Side-chain replacements in a nanobody against a Streptomyces Wbl protein

The target was a 4Fe-4S Wbl-type domain-containing protein from Streptomyces.

Target sequence: MSRRDWRDQALCAQIDPDLFAPDVCNSATVREPKATCARCPVETTCLEDALTKELGLPPQMRSAIRGGKTPRERAAIDKTRHRPNAA

Starting nanobody, numbered sequentially along the chain: DVQLVESGGGLVQAGGSLRLSCAASGFPMINEATYWGRQAPGKGREWVSGIAKRKDKTYYASSVKGRFTISRDNAKNTLYLQMNNLKPEDTALYYCATIESSKGFFGWYDYYWGQGTQVTVSS

Structure prediction before any mutation:
């Protein structure tokens, strides 16, 4: 059964969490969160957790920078993985 | 504690209408993005419709656009789904969910779902 102990190893838990939930995702607001995620030992786990829980959601219904990806980027990953070929 | 309880499901003939309700407790529904999903027998979960937490912007899956209307009553802390022109393929367990959008601290990037209410559309 999946636990949330992988979050104990997340670097963002030791930093200001507001940095990982900016109101607007642009080059300035995403720089530090993405850099932090890039060196996070659970980056891939965090990203996959978000993709699993957000499956099918439009980008406007997603939140935060998870696993180094913005809501729009995670929505695009979903579309690639689950793209209806007729879309 | 966050809790979501759906109601209003039932058996209806094709072309009919139903209104689903999702009563929320443990958080003000206006503060969170909330949505309806469904799961048909033998199929995966499908997102149906959602309301973003700001400006009451609404979104619909293409399969239900024009037939379903999502709304929120903040005074009753309740999410609604008005389903019109129902088709047999709309048969599913319908559930509401909230998308945790509180600024992330350790363990708060999570999602909550209700147990669902069954909608069965006969032809």
């Amino acid at each position: 059964m999946s636990r949330r102990d992988w979050r104990d190893q997340a670097l963002c838990a030791q930093i200001d969490p507001d940095l990982f939930a900016p109101d607007v995702c642009n080059s300035a607001t995403v720089r530090e969160p993405k850099a932090t995620c890039a060196r996070c030992p659970v980056e891939t786990t965090c990203l996959e957790d978000a993709l699993t829980k957000e499956l099918g959601l439009p980008p406007q219904m997603r939140s935060a920078i998870r696993g180094g990806k913005t809501p729009r980027e995670r929505a695009a990953i979903d579309k690639t993985r689950h793209r209806p070929n007729a879309a | 504690d966050v809790q979501l309880v759906e109601s209003g499901g039932g058996l209806v003939q094709a072309g009919g209408s139903l209104r689903l309700s999702c009563a929320a407790s443990g958080f003000p529904m206006i503060n969170e993005a909330t949505y309806w999903g469904r799961q048909a027998p033998g199929k995966g979960r499908e997102w149906v419709s959602g309301i973003a937490k700001r400006k009451d912007k609404t979104y619909y899956a293409s399969s239900v656009k024009g037939r379903f209307t999502i709304s929120r009553d903040n005074a009753k802390n309740t999410l609604y789904l008005q389903m019109n022109n129902l088709k047999p393929e709309d048969t599913a367990l319908y559930y509401c969910a909230t998308i945790e959008s509180s600024k992330g601290f350790f363990g708060w990037y999570d999602y909550y779902w209700g147990q669902g209410t069954q909608v069965t559309v006969s032809s």

Every structure and binding effect described here was predicted by computer, and none was measured at the bench.

1. The first mutant, Y59F in CDR2, left predicted binding essentially unchanged. Tyr59 lay against the target's Gln60 and Met61, and phenylalanine kept both contacts, which suggested that the hydroxyl added little to the ring. The starting nanobody remained the current lead.

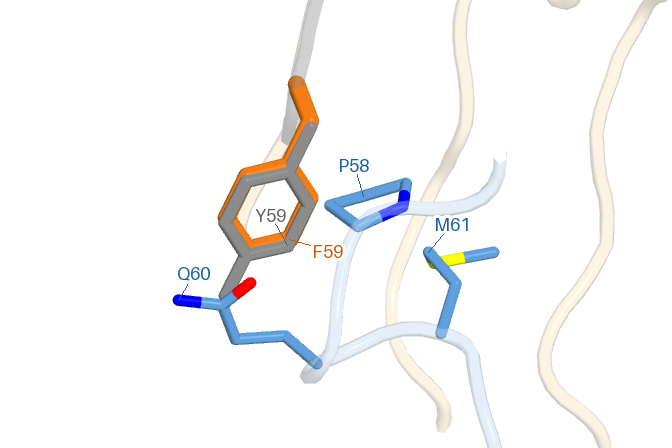
Y59F is shown with target Pro58, Gln60 and Met61, with the old side chain gray, the new one orange and target residues blue. Each close-up shows one of several predicted models, with close polar atoms joined by dashes; only those that persist from model to model count as bonds in the text.

2. With Y109E and Y111D in CDR3, predicted affinity was lower. Tyr109 had rested on target Ala64 and Arg66, while Tyr111 had met Lys53 and hydrogen-bonded to Glu54. The mutant could not be placed reliably on the target. Losing two rings, or bringing a negative charge near Glu54, may have been responsible.

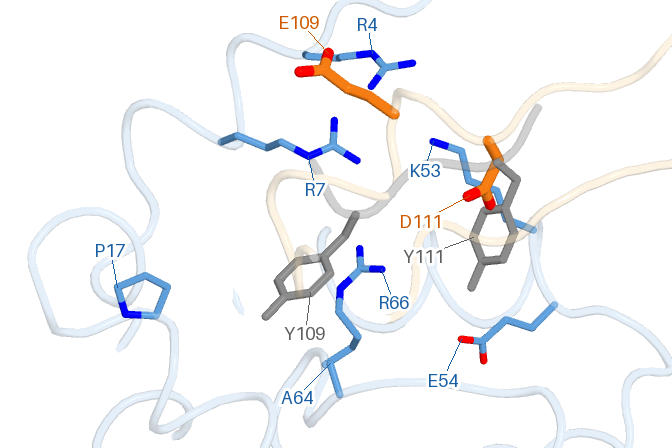
Y109E and Y111D are laid onto the earlier pose, with target Lys53, Glu54, Ala64 and Arg66.

3. Y35R in CDR1, together with S101D in CDR3, was predicted to weaken binding. Tyr35 had leaned on target Leu57, and Ser101 had just grazed target Ser63. Arginine is a poor chemical match for leucine, but with two new charges and no dependable model of the complex, neither replacement could be singled out.

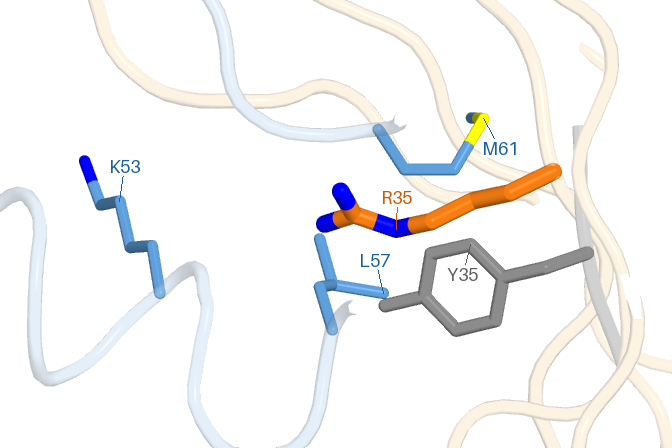
Y35R is shown with target Lys53, Leu57 and Met61.

4. The CDR3 mutant carrying K103S and Y111D was less likely to bind, by the model. It gave up Lys103, which had formed a salt bridge with target Asp18, and the ring beside target Lys53 and Glu54. Its own contacts were uncertain. Both mutants containing Asp111 had now lost ground, consistent with repulsion from Glu54, although that replacement was never made alone.

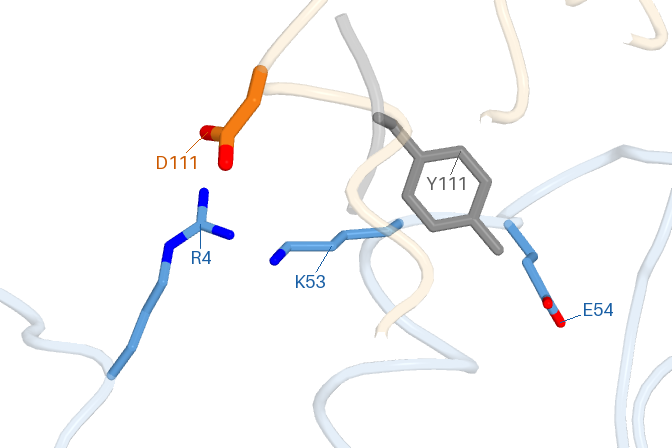
Y111D is laid onto the earlier pose, with target Arg4, Lys53 and Glu54.

5. Combining I51E in CDR2 with G104S in CDR3 made little difference to predicted affinity. Position 51 only brushed target Met61 with either side chain, and position 104 had no lasting partner. The binder's Trp108 gained contacts with target Trp6 and Ala10, but these brought no net benefit, and the current lead stood.

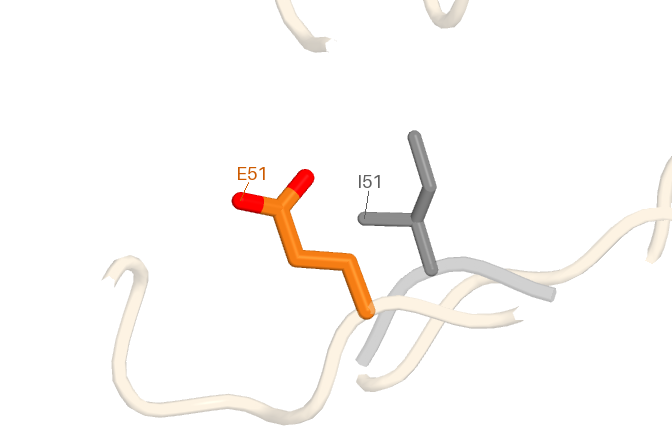
I51E is shown with no target residue close enough to be drawn.

6. F105L and Y111H, both in CDR3, gave about the same predicted binding as the current lead. Neither residue at 105 held a steady contact. His111 lost the tyrosine's interactions with target Glu54, but stayed against Lys53 and hydrogen-bonded to its backbone, perhaps an even trade. Neither replacement was kept.

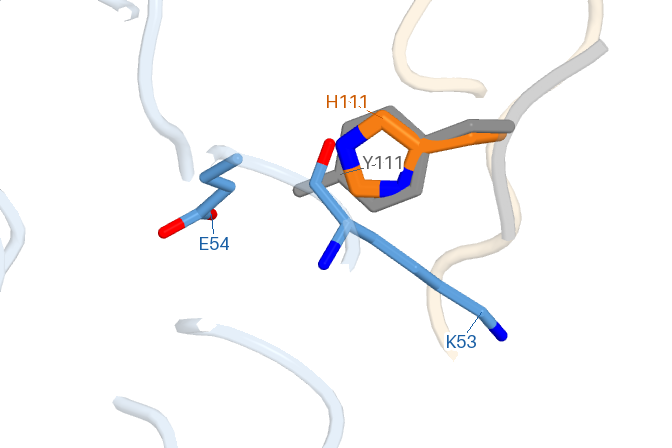
Y111H is shown with target Lys53 and Glu54.

7. Predicted affinity hardly moved with R54K in CDR2 and F106E in CDR3. Neither Arg54 nor Phe106 had engaged the target consistently, so there may have been little to lose. The mutant's placement was too uncertain to show what the new side chains did, and it was set aside.

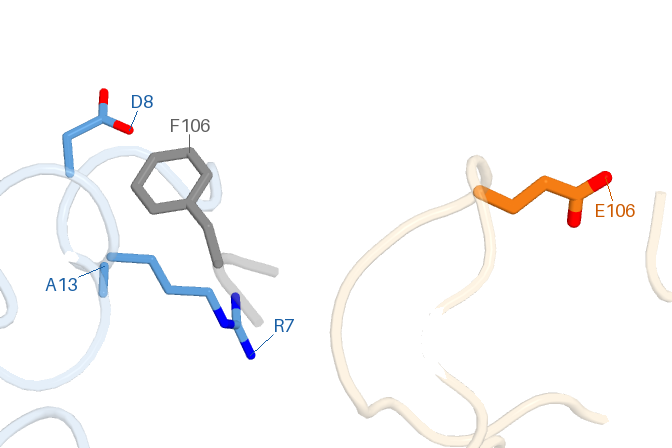
F106E is laid onto the earlier pose, with target Arg7, Asp8 and Ala13.

8. The CDR3 replacements I99Y and D110W left predicted binding about level. Ile99 had touched target Leu57 and Met61, whereas Tyr99 lay against Met61 and Arg62 and hydrogen-bonded to the Met61 backbone. Trp110 lacked the aspartate's salt bridge to target Lys53 and only skimmed Asp5 and Arg7, while the binder's Tyr111 gained a hydrogen bond to target Arg66. Gains and losses may have cancelled, and the current lead stayed.

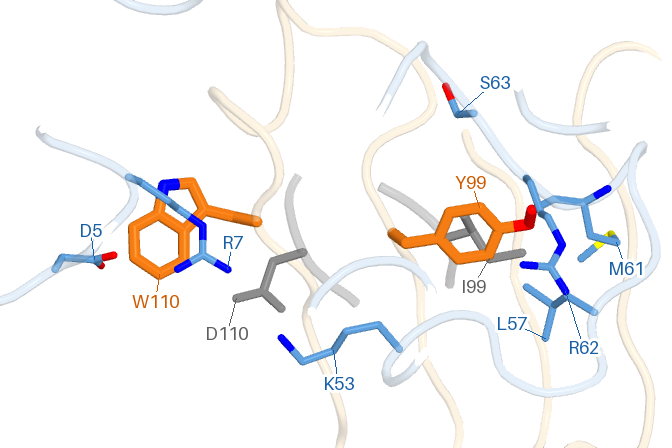
I99Y and D110W are shown with target Asp5, Arg7, Lys53, Leu57, Met61 and Arg62.

9. A mutant with R54Y and Y59N in CDR2 was predicted to bind more weakly. It yielded no trustworthy pose. Arg54 had lacked a steady partner, whereas Tyr59 had covered target Gln60 and Met61. Since phenylalanine had been tolerated at 59, exchanging the ring for a small polar amide was the likelier cause, though Tyr54 could have contributed.

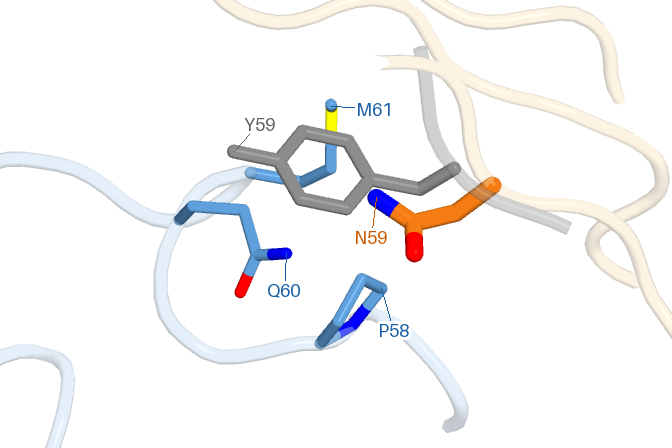
Y59N is shown with target Pro58, Gln60 and Met61.

10. Y35D in CDR1 and R54N in CDR2 produced no clear change in predicted affinity. The binder lost the ring that had met target Leu57, along with an arginine that had no regular contact, and its position on the target became uncertain. The contacts did not explain this tolerance, which cautioned against calling Tyr35 essential. The starting nanobody was still the current lead.

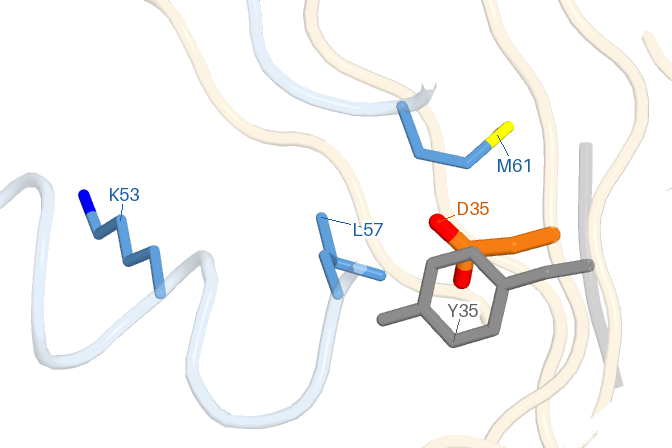
Y35D is shown with target Lys53, Leu57 and Met61.

11. A mutant with A33N in CDR1 and F106P in CDR3 was predicted to bind more tightly. Ala33 had scarcely reached target Met61, and the longer asparagine settled against it. Where Phe106 had found no stable partner, Pro106 nestled against target Cys12, Pro17 and Phe20. Its compact, nonpolar ring probably suited that patch and may also have restrained the loop, but the two replacements were not tested separately. Both were carried forward in the new current lead.

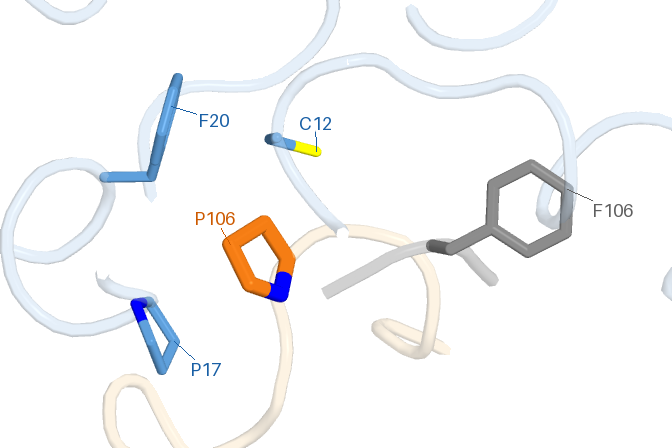
F106P is shown with target Cys12, Pro17 and Phe20, with the old binder laid onto the new pose.

12. I99L alone, in CDR3, had no appreciable effect on predicted binding. In the current lead, Ile99 made only glancing contact with target Leu57, Met61, Arg62 and Ser63. Leucine held no steady contact, while the binder's Asn33 gained a hydrogen bond to the Met61 backbone. The branching of this side chain seemed to matter little in that pose, and isoleucine was retained.

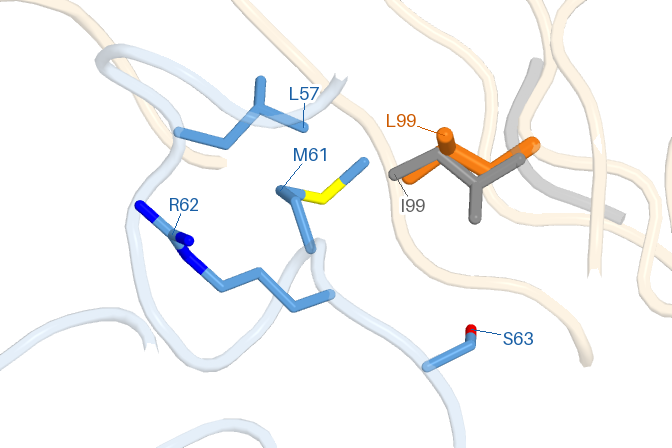
I99L is shown with target Leu57, Met61, Arg62 and Ser63.

13. The single CDR3 replacement Y111K was predicted to strengthen binding. Tyr111 had lain against target Lys53 and Glu54, with hydrogen bonds to Glu54 and Arg66. Lys111 instead ran alongside Lys53 and hydrogen-bonded to its backbone. The pose shifted too: the binder's Asn33 gained hydrogen bonds to target Ser63 and the Met61 backbone, Ile99 came against target Lys53, and Tyr109 left target Ala64. Histidine had made a similar backbone bond without benefit, so the gain may have come from this rearrangement, or from a positive charge in the neighbourhood of Glu54. This mutant became the current lead.

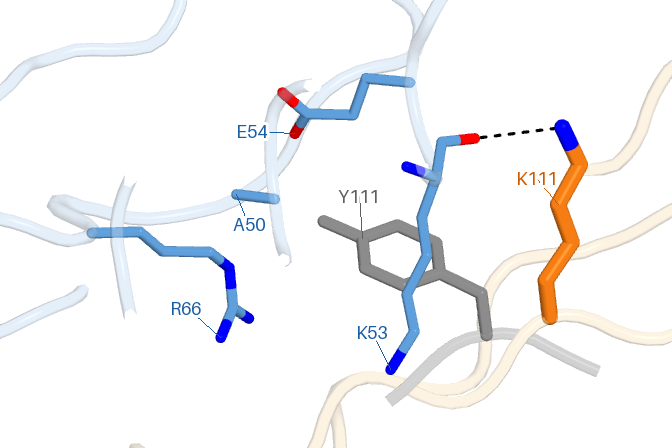
Y111K is shown with target Ala50, Lys53, Glu54 and Arg66.

14. With G50I in CDR2, predicted affinity was far lower. Gly50 had been just within reach of target Met61, and the mutant had no convincing placement. Because glycine has no side chain, a bulky, branched isoleucine probably crowded Met61 or the binder residues around it.

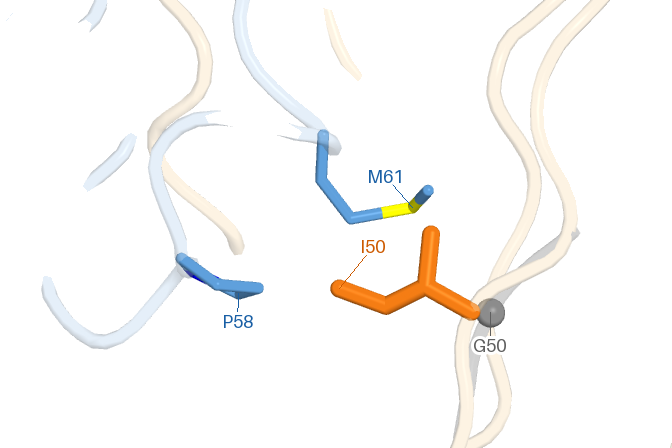
G50I is laid onto the earlier pose, with target Pro58 and Met61.

15. Predicted binding was much the same after G107D and W108Y in CDR3. The backbones of Gly107 and Trp108 had hydrogen-bonded to target Arg7 and Arg66, respectively, but Asp107 only grazed Arg7 and Tyr108 had no steady partner. Nearby, the binder's Phe105 moved from target Ala13 to Arg66, while Pro106 picked up Ala13 and switched its backbone bond from Arg66 to Arg7. Lys111 lost its packing against target Lys53. The loop appeared to compensate by exchanging partners, and the current lead was unchanged.

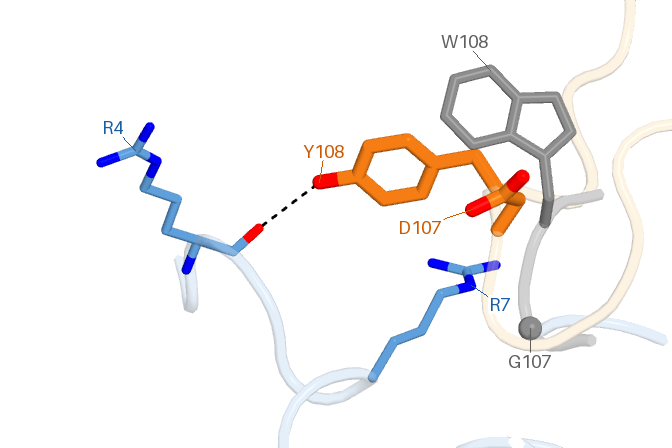
G107D and W108Y are shown with target Arg4 and Arg7, with the old binder laid onto the new pose.

16. S101E and W108E in CDR3 sharply reduced predicted binding. Ser101 had lightly touched target Ser63 and Arg66, and the Trp108 backbone had bonded to Arg66. Glutamates might seem natural partners for an arginine, yet no reliable complex emerged. Possible reasons included the cost of burying a charge at 101 and the loss of an aromatic residue that supported the loop at 108.

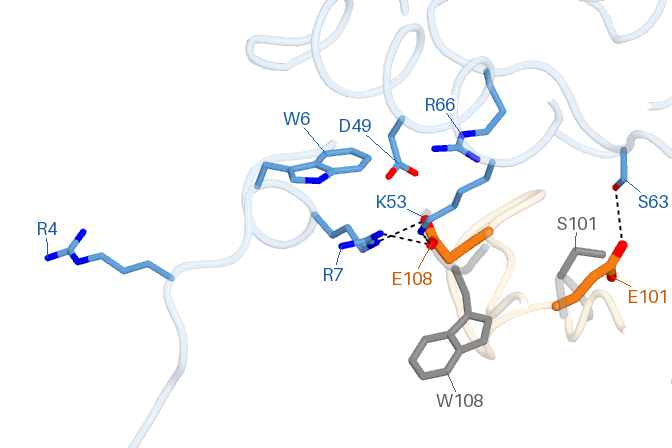
S101E and W108E are shown with target Arg4, Trp6, Arg7, Asp49, Ser63 and Arg66.

17. S102M and F105H in CDR3 improved predicted binding. Ser102 had made no lasting contact, whereas the longer, nonpolar methionine reached target Pro17. Phe105 had rested on target Arg7 and Ala13, and histidine kept the Ala13 contact while hydrogen-bonding to the Arg7 backbone, which a phenyl ring cannot do. Either replacement, or both, could have supplied the gain, and both were kept.

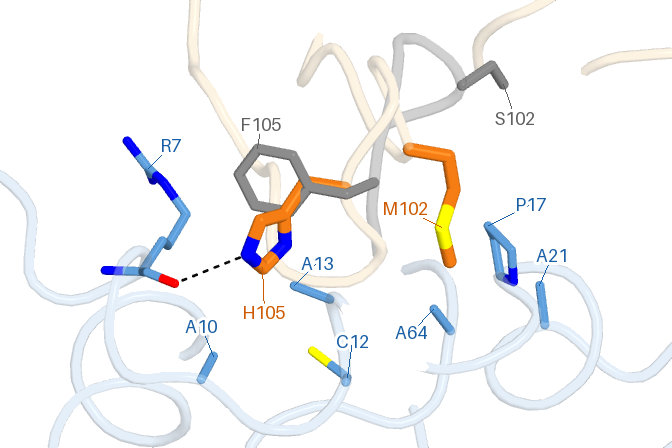
S102M and F105H are shown with target Arg7, Ala13, Pro17 and Ala21.

That mutant was the best design overall, carrying A33N, S102M, F105H, F106P and Y111K. It was far more likely to bind than the starting nanobody, by the model, although confidence in its predicted interface was only moderate.

Final sequence: DVQLVESGGGLVQAGGSLRLSCAASGFPMINENTYWGRQAPGKGREWVSGIAKRKDKTYYASSVKGRFTISRDNAKNTLYLQMNNLKPEDTALYYCATIESMKGHPGWYDKYWGQGTQVTVSS

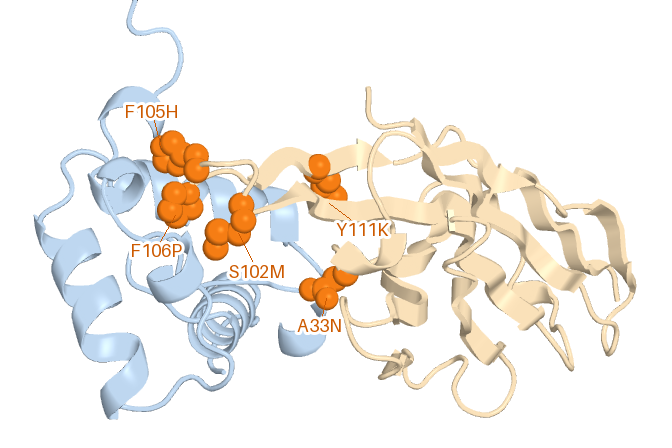
The whole final complex is shown with the target pale blue, the binder pale orange and the side chains that differ from the start as orange spheres.

Taken together, the predictions favored a binder that engaged three areas of this target. At target Leu57, Pro58, Gln60 and Met61, the binder presented the aromatic rings of Tyr35, framework Trp47 and Tyr59, with Asn33 beside Met61. Phenylalanine served equally well at 59, the need for a ring at 35 was less clear, and Trp47 was never varied.

At the target patch formed by Cys12, Ala13, Pro17 and Phe20, the predictions favored nonpolar contact from Pro106 and Met102, along with a ring at 105 able to hydrogen-bond to the backbone of target Arg7. Each of these arrived in a double replacement, so their individual shares remained unknown.

Around target Lys53, Glu54 and Arg66, the clearest preference was for lysine at binder position 111. Ile99 added nonpolar contact, Tyr109 offered both a ring and hydrogen bonds, and the backbones of Pro106 and Trp108 held Arg66. The change most clearly to avoid was bulk at binder Gly50. With less certainty, because they came paired with other replacements, the predictions also disfavored a small polar residue at 59 and acidic side chains at 101, 108, 109 and 111.